Fitting a nanobody to creatinine amidohydrolase

This site on creatinine amidohydrolase poses a mixed chemical problem. Its helices offer both greasy side chains and positively charged arginines, while nearby loops present acids and exposed backbone. A binder has to meet them all with one surface.

The target sequence is: MPTDLASATSPGLPAGATVLVPVGSIEQHGPHLPLDTDTVIATAVATEAARLLALRDHDVVVAPALAYGSSGEHQDFAGTSSIGTDVLHQVVVELTRSMRTWAARVVLVNAHGGNLTALRGAVRQLTDEGHDVAWVACATEDVDLHAGRTETSLMLHLAPWHVRLDRAEPGNTGTLAELLPAMIAGGVKAVSPNGVLGDPTGASAEEGAVVLASMVGDVVAAVDRSA

The starting nanobody is: QVQLVESGGGLVQAGGSLRLSCAASGLTFDDYLNGWFRQAPGKEREFVAAIWWSGTAYYADSVKGRFTISRDNSKNTQYLQMNSLKPEDTAVYYCAAFPISEFRYKKNGGYWGQGTQVTVSS

Folding the sequences together gives this model.
């Protein structure tokens, strides 16, 4: 079993560990998915990736998630709790600097597209400072933009008691190219009154398990370098 | 200090072309959604074009096929090539850089240039 950082004692940590830090958000996910959907997904991916990496003789530690992310595009919906891009950037920089005093590497496992500016900037800054740091996406953006079939399937697999399928409705099914101008002007609510960018119809726990395995494989591959 | 500085505006005849430039200091354009907006007298600022960090470009319907957004990361500069200009393209053009998630919540959450005038005469 990989080490859970929060429950470990200081002397119990592996020397030279790789730390996986899940990065999520607290933001609206339509009428049927909980506000912490991205955090649940990032944590599940990081935890399973860590289990597999431990089988490959990596010394891996899973940190508590960064549960608040940068979610300003969803701010017109109740429950959305964004810390903004500049603050998230600084949180990642300082957290990583602190971890790197004892860890060999930090890998941020990100489930929310809105965090990308902060993560790219923070990782570049940290890499320029000489830290071994990376970020890896739990990416579904090529299939569903927000709270559609893929995220609904993942949550049916991971946390079915928190999914309100009785409330699930399609939202705006346009492509990012079609929607981006209006979203720049007015956020997600400008293009989707219910907050969904996609269609959750046909979501299933079985599909969620397949998608999860794919995301986990991506993280394992990114961490499992020959150097 | 973050600064975005536009250049390349001016007076041009209908059917003509202009290229706008926007140089940034204090930030790296490649980490942001980069864009151009315009504001005609008496109208609200409207979206013109954006370029994603992946290089994918997006355009308002009124400019598709005529305008091209691009970026030179080595110079930390973005460009708007404007061809087949029409009198209705007359506006002040602003370059901008946005964190991906900050569009609505922080009206000034992105960074903006001071604007460059484009006037298209008939």
């Amino acid at each position: 079993m990989p080490t859970d950082l929060a429950s470990a004692t200081s002397p119990g940590l592996p020397a030279g560990a790789t730390v996986l830090v899940p990065v999520g958000s607290i933001e609206q996910h339509g009428p049927h998915l909980p506000l912490d959907t991205d955090t649940v997904i990032a944590t599940a991916v990081a935890t399973e990736a860590a289990r597999l990496l431990a089988l490959r003789d990596h010394d891996v530690v899973v940190a508590p998630a960064l549960a608040y992310g940068s979610s300003g595009e969803h701010q017109d919906f109740a429950g959305t709790s964004s810390i903004g891009t500049d603050v998230l950037h600084q949180v990642v920089v300082e957290l990583t600097r602190s971890m790197r005093t004892w860890a060999a590497r930090v890998v941020l496992v990100n489930a929310h597209g809105g965090n990308l500016t902060a993560l790219r900037g923070a990782v570049r800054q940290l890499t320029d400072e000489g830290h071994d740091v990376a970020w890896v996406a739990c990416a579904t953006e090529d299939v569903d933009l927000h709270a559609g079939r893929t995220e609904t399937s993942l949550m049916l697999h991971l946390a079915p008691w928190h999914v309100r399928l009785d409330r699930a409705e399609p939202g705006n099914t346009g492509t990012l190219a079609e929607l981006l101008p209006a979203m720049i002007a007015g956020g997600v609510k400008a293009v989707s009154p219910n907050g969904v960018l996609g269609d959750p119809t046909g979501a299933s726990a079985e599909e969620g398990a397949v998608v999860l395995a794919s995301m986990v494989g991506d993280v394992v591959a990114a961490v499992d370098r020959s150097a | 200090q973050v600064q975005l500085v536009e250049s390349g505006g001016g007076l041009v005849q209908a059917g003509g072309s202009l290229r706008l430039s926007c140089a940034a200091s204090g930030l790296t354009f490649d980490d942001y959604l980069n864009g151009w907006f315009r504001q005609a007298p008496g109208k609200e600022r409207e979206f013109v074009a954006a370029i994603w960090w992946s290089g994918t470009a997006y355009y308002a319907d009124s400019v598709k096929g005529r305008f091209t957004i691009s970026r030179d990361n080595s110079k930390n500069t973005q460009y708007l090539q404007m061809n087949s200009l029409k009198p209705e393209d007359t506006a002040v053009y602003y370059c901008a850089a946005f964190p991906i998630s900050e569009f609505r919540y922080k009206k000034n959450g992105g960074y903006w240039g001071q604007g460059t005038q484009v006037t298209v005469s008939s």

Every structure and outcome here is a computed prediction, with nothing measured in a lab. Residues are numbered sequentially along each chain, without an antibody numbering scheme. Each step changes the nanobody and is compared with the best design so far, the reference.

Q: What happens with glycine in place of Arg104, which forms a salt bridge with target Asp76 and rests on Gly186?

A: Predicted affinity is higher, and this becomes the reference. The salt bridge is gone, but Gly104 makes a backbone hydrogen bond with target Ile184. Glycine's flexibility probably lets the CDR3 loop settle closer.

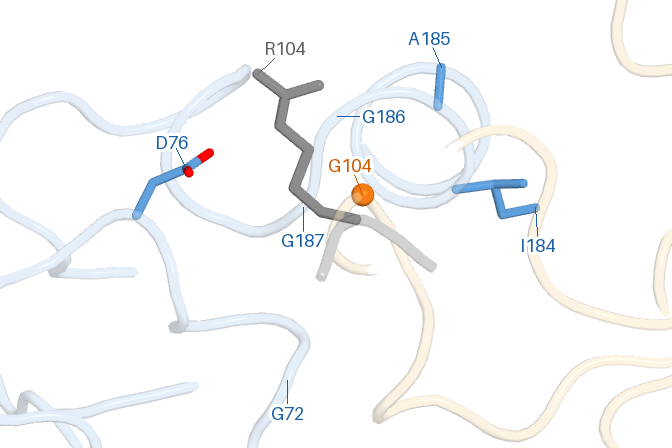
Glycine in place of Arg104 near target Asp76 and Ile184, with the old side chain gray, the new residue orange and the target blue. The close-ups each come from a single predicted structure, whose polar contacts are dashed; the text follows the consensus of the predictions, so the two can differ.

Q: What about aspartate in place of Tyr58, which lies against target Leu176 and Ala177, plus arginine in place of Gly104, the partner of Ile184?

A: Predicted affinity is lower. Asp58 touches only Ala177, and Arg104 trades the backbone bond for its old salt bridge. Undoing the previous step could explain the loss by itself.

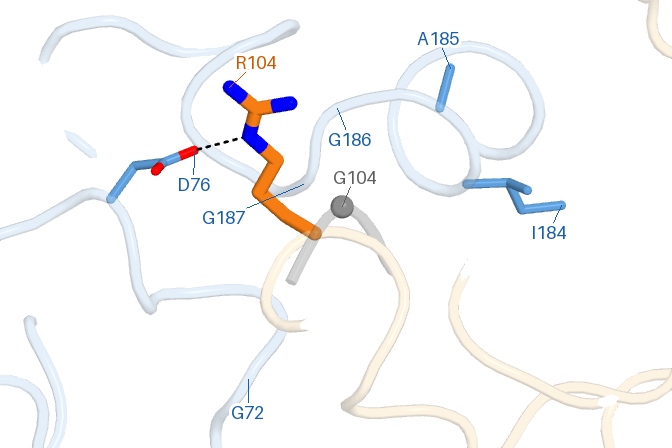
Arginine in place of Gly104, near target Asp76, Ile184 and Gly186.

Q: Asp31 pairs with target Arg124, and Ser101 hydrogen-bonds to target Ser70, Thr85, Gly72 and Glu73. How does tyrosine in place of Asp31 fare with arginine in place of Ser101?

A: The pair lowers predicted affinity. Tyr31 hydrogen-bonds to Arg124 without a charge to offer. Arg101 gains a salt bridge to Glu73 but loses most of serine's bonds. Either trade may be responsible.

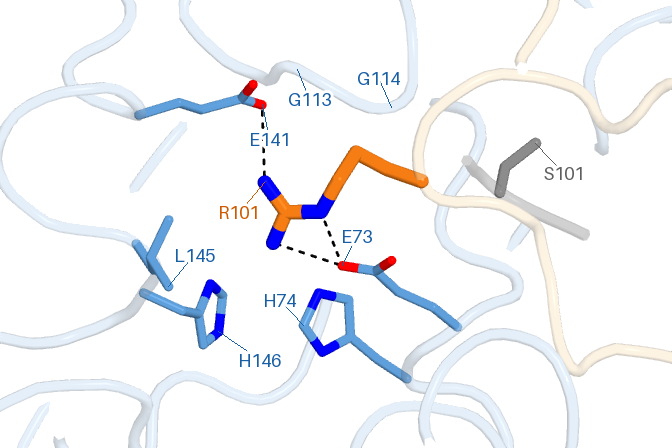
Arginine in place of Ser101, near target Glu73, Gly113 and Gly114.

Q: And glutamine in place of Asp31, Arg124's partner, with asparagine in place of Phe103, which contacts target Glu73, Leu180, Met183 and Ile184?

A: Predicted affinity is far lower. The complex cannot be modelled reliably, so new contacts are unknown. Removing a charge and a hydrophobic anchor together is a plausible cause.

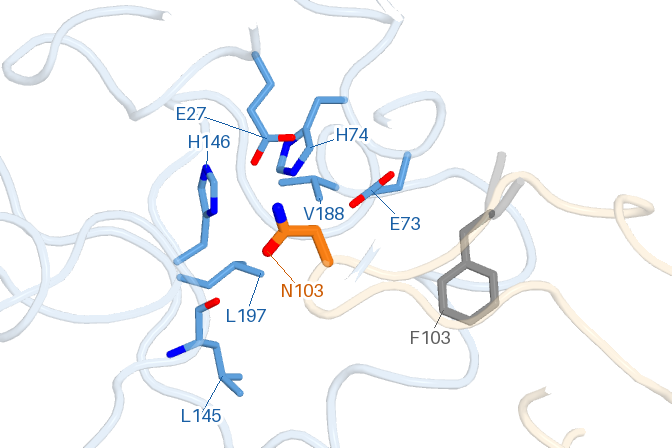
Asparagine in place of Phe103, laid onto the reference pose near target Glu73 and His74.

Q: What follows from valine in place of Thr28, which touches target Arg124, and valine in place of Ser101, with its hydrogen bonds around Ser70?

A: Lower predicted affinity. Val28 keeps its contact, while Val101 presses on target Glu73, Gly113 and Gly114 without serine's bonds. That makes position 101 the likelier cause.

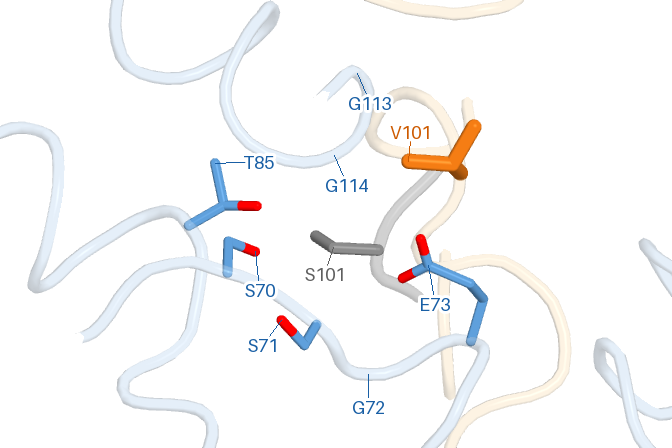
Valine in place of Ser101, near target Ser70, Glu73 and Gly114.

Q: Tyr105 leans on target Gly72 and Gln75. What does asparagine in place of Tyr105 do?

A: Predicted affinity is about the same, and the reference stays. Asn105 touches only Gly72, suggesting that the ring adds little.

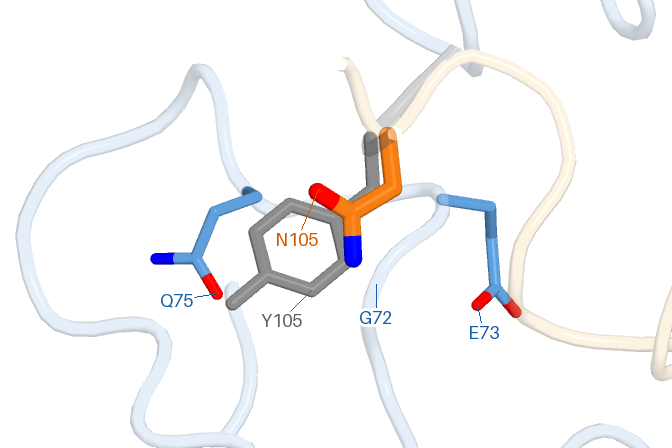
Asparagine in place of Tyr105, beside target Gly72 and Gln75.

Q: How about threonine in place of Ile100, which grazes target Gly113 and Gly114, with histidine in place of Tyr105, next to Gly72 and Gln75?

A: Predicted affinity hardly moves, so neither is kept. His105 preserves both contacts, and Thr100 hydrogen-bonds to the target backbone at Gly113, Gly114 and Leu116. Those bonds may only repay the cost of shedding water.

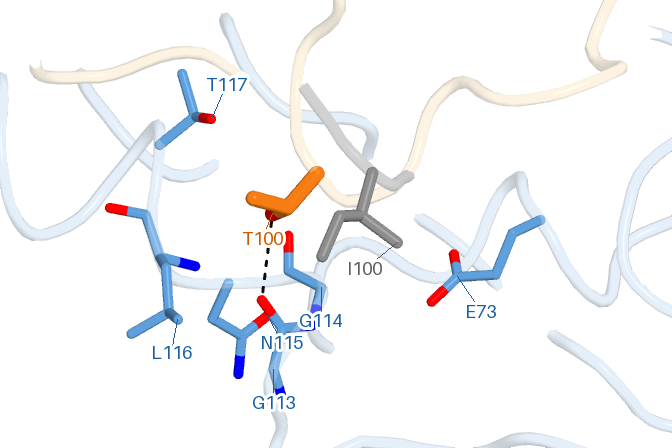
Threonine in place of Ile100, beside target Gly113, Gly114 and Leu116.

Q: Asp30 pairs with target Arg120, and Gly104 bonds to target Ile184. What comes of serine in place of Asp30 and lysine in place of Gly104?

A: The design has lower predicted affinity. Ser30 scarcely reaches Arg120. Lys104, like arginine, pairs with target Asp76 and loses the backbone bond, again a seemingly poor exchange, though the two changes cannot be separated.

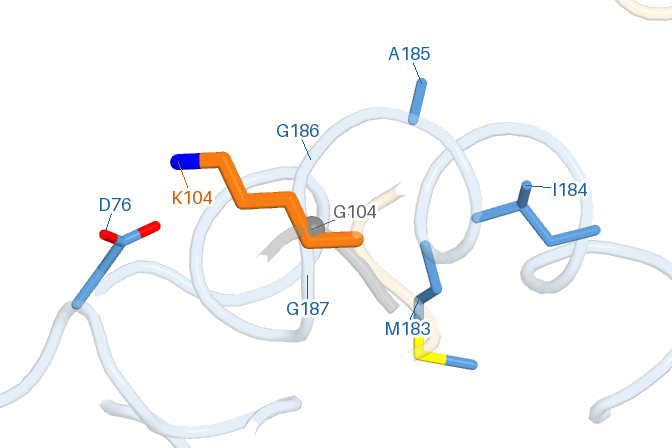
Lysine in place of Gly104, near target Asp76 and Ile184.

Q: What about leucine in place of Tyr32, which sits on target Thr117, and methionine in place of Trp52, which covers target Leu176 and Leu180?

A: Predicted affinity falls. Leu32 only brushes Thr117, and Met52 reaches Leu176 alone. The broad rings probably cover these surfaces better.

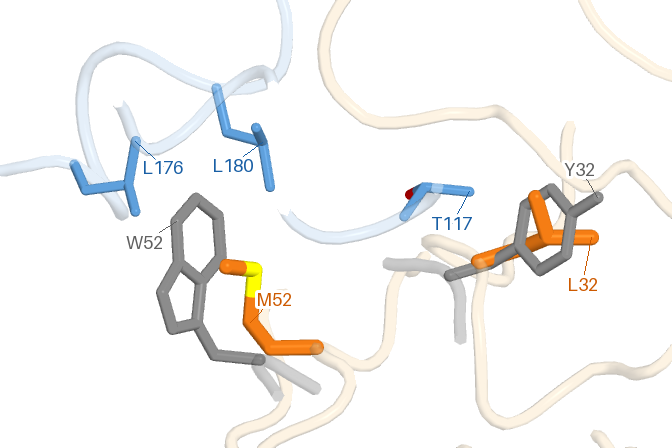
Methionine in place of Trp52 and leucine in place of Tyr32, with target Thr117, Leu176 and Leu180.

Q: What happens with tryptophan in place of Ile100, loosely touching target Gly113 and Gly114, and histidine in place of Ser101, bonded to target Ser70 and Thr85?

A: Predicted affinity is lower. Trp100 meets target Leu116 and Thr117, but the nanobody's Trp53 loses its contact with Leu116. His101 keeps just the backbone bond to target Glu73. Crowding seems likely.

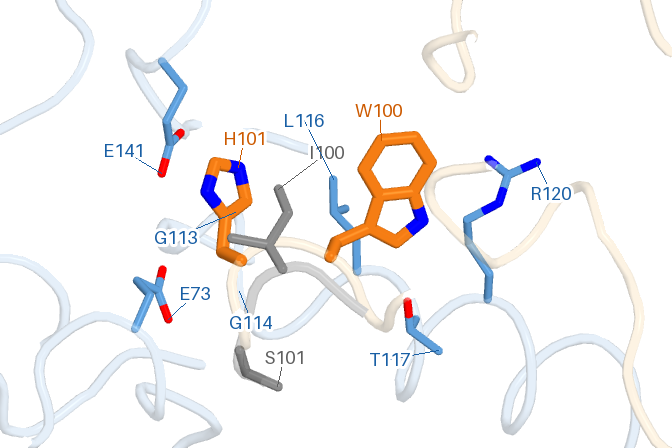
Histidine in place of Ser101 and tryptophan in place of Ile100, near target Glu73, Gly114 and Leu116.

Q: And phenylalanine in place of Trp53, which rests on target Leu116, with glycine in place of Ser101, bonded to Ser70, Thr85, Gly72 and Glu73?

A: Predicted affinity is far higher, and both changes enter the reference. Phe53 contacts target Arg120 as well as Leu116. Gly101 uses its backbone to bond with target Ser70, Gly72, Glu73 and Gly114. A close fit here may matter more than serine's hydroxyl, though neither change is tested alone.

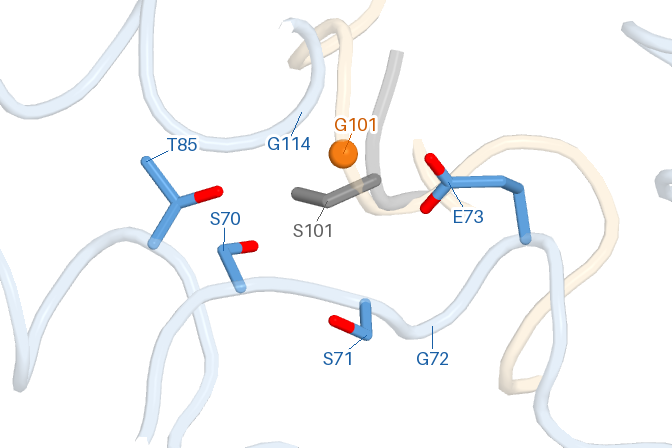
Glycine in place of Ser101, among target Ser70, Gly72, Glu73 and Gly114.

Q: Asp31 now forms salt bridges with target Arg120 and Arg124. What does lysine in place of Asp31 do?

A: It makes predicted affinity far lower. Lys31 keeps a backbone bond to target Thr117 but loses both bridges, and the nanobody's Asp30 switches from Arg120 to Arg124. The arginines presumably repel lysine, and an acid's value here would also fit the tyrosine and glutamine results.

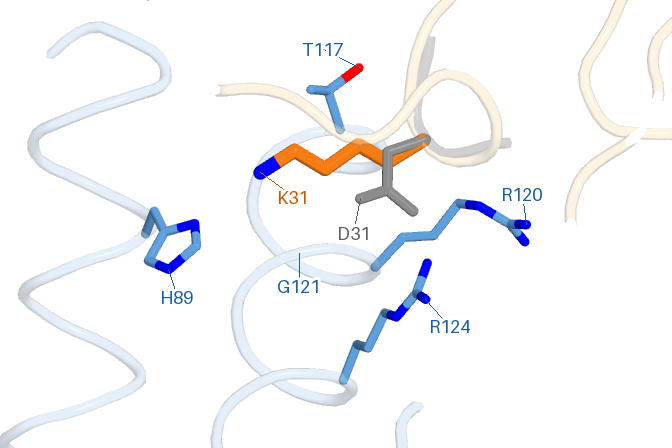
Lysine in place of Asp31, near target Thr117, Arg120 and Arg124.

Q: What about alanine in place of Ile100, now against target Leu116 and bonded to Thr117, with asparagine in place of Tyr105, on target Gly72 and Gln75?

A: Predicted affinity rises, and the reference takes both. Ala100 nestles against target Gly114 and bonds through its backbone to Thr85 and Thr117, while Asn105 has no lasting contact. Asparagine alone was neutral in an earlier reference, so alanine's small size is the likelier explanation.

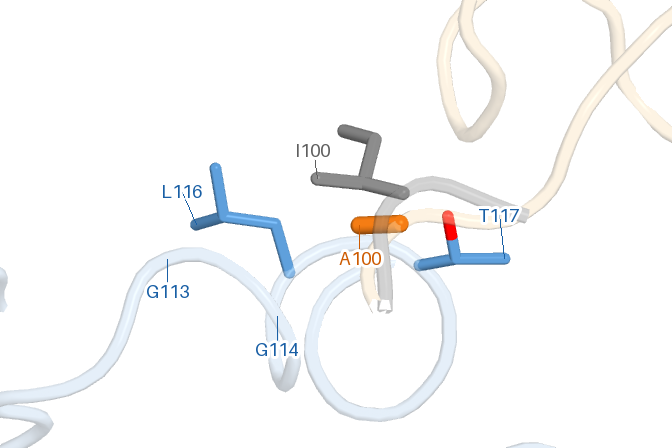
Alanine in place of Ile100, beside target Gly114, Leu116 and Thr117.

Q: How does leucine in place of Tyr32, on target Thr117, fare with valine in place of Phe103, on target Met183 and Ile184?

A: Predicted affinity drops. Leu32 again makes only glancing contact, and Val103 misses Met183. Both smaller side chains probably leave surface uncovered.

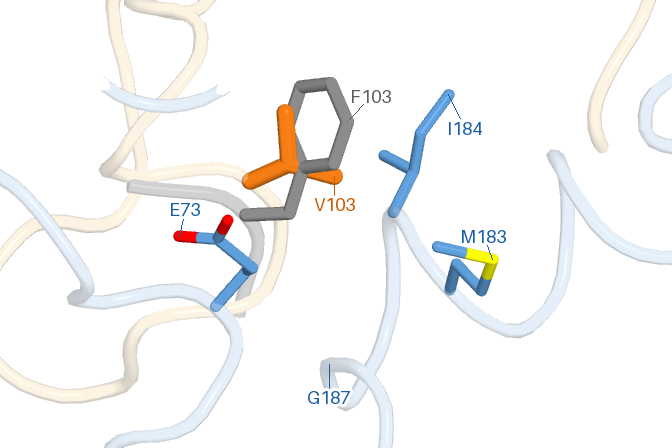
Valine in place of Phe103, near target Met183 and Ile184.

Q: Gly101 bonds to target Gly72 and Glu73, and Glu102 to target Ser70 and Thr85. What follows from lysine in place of Gly101 and aspartate in place of Glu102?

A: Far lower predicted affinity. Lys101 finds a salt bridge with target Glu141 but loses the Gly72 bond. Asp102 still bonds to Ser70 and Thr85, yet sits near the like charge of Glu73. Bulk and repulsion may both contribute.

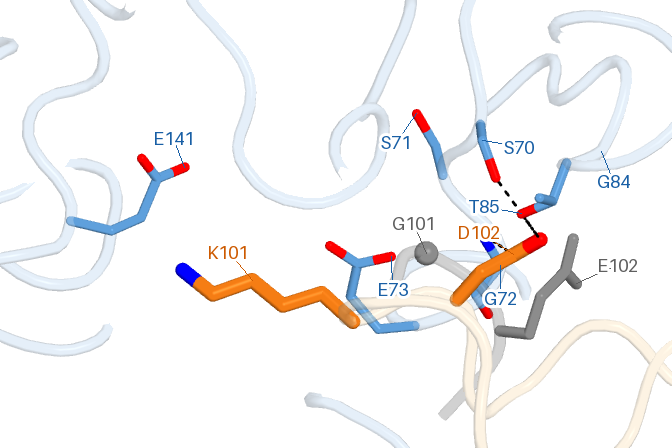
Aspartate in place of Glu102 and lysine in place of Gly101, near target Ser70, Glu73, Thr85 and Glu141.

Q: What about arginine in place of Glu102, bonded to target Ser70 and Thr85, with serine in place of Asn108, which skims target Asp86?

A: Predicted affinity is lower. Arg102 pairs with Asp86 but gives up glutamate's hydrogen bonds, probably the greater loss. Ser108 makes no persistent contact.

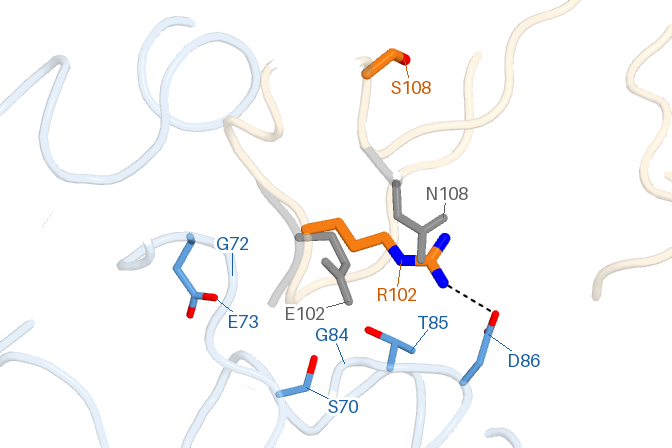
Arginine in place of Glu102 and serine in place of Asn108, near target Ser70, Thr85 and Asp86.

The best design carries Phe53, Ala100, Gly101, Gly104 and Asn105. Its predicted affinity is far higher than the start's, and its interface is modelled with confidence.

Its sequence is: QVQLVESGGGLVQAGGSLRLSCAASGLTFDDYLNGWFRQAPGKEREFVAAIWFSGTAYYADSVKGRFTISRDNSKNTQYLQMNSLKPEDTAVYYCAAFPAGEFGNKKNGGYWGQGTQVTVSS

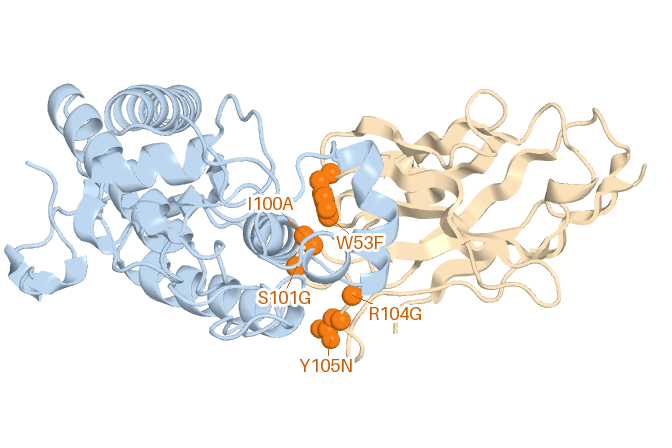
The final complex, with the target pale blue, the nanobody pale orange and the side chains that differ from the start as orange spheres.

The predictions favor a compact CDR3 that bonds through its backbone: alanine at 100 by target Gly114 and Thr117, glycine at 101 against Gly72 and Glu73, and glycine at 104 against Ile184. Glutamate suits position 102, facing target Ser70 and Thr85, while 105 is tolerant.

They also favor acids at 30 and, most clearly, 31, opposite target Arg120 and Arg124. Aromatic rings appear useful at 52, 58 and 103 over the target's hydrophobic stretch from Leu176 to Ile184, and at 32 and 53 over Thr117 and Leu116, though that evidence comes from paired changes.

The things to avoid, by these predictions, are positive charge at 31, bulk at 100 or 101, shrinking Phe103, and long basic side chains in CDR3 that gain a salt bridge at the expense of close hydrogen bonds.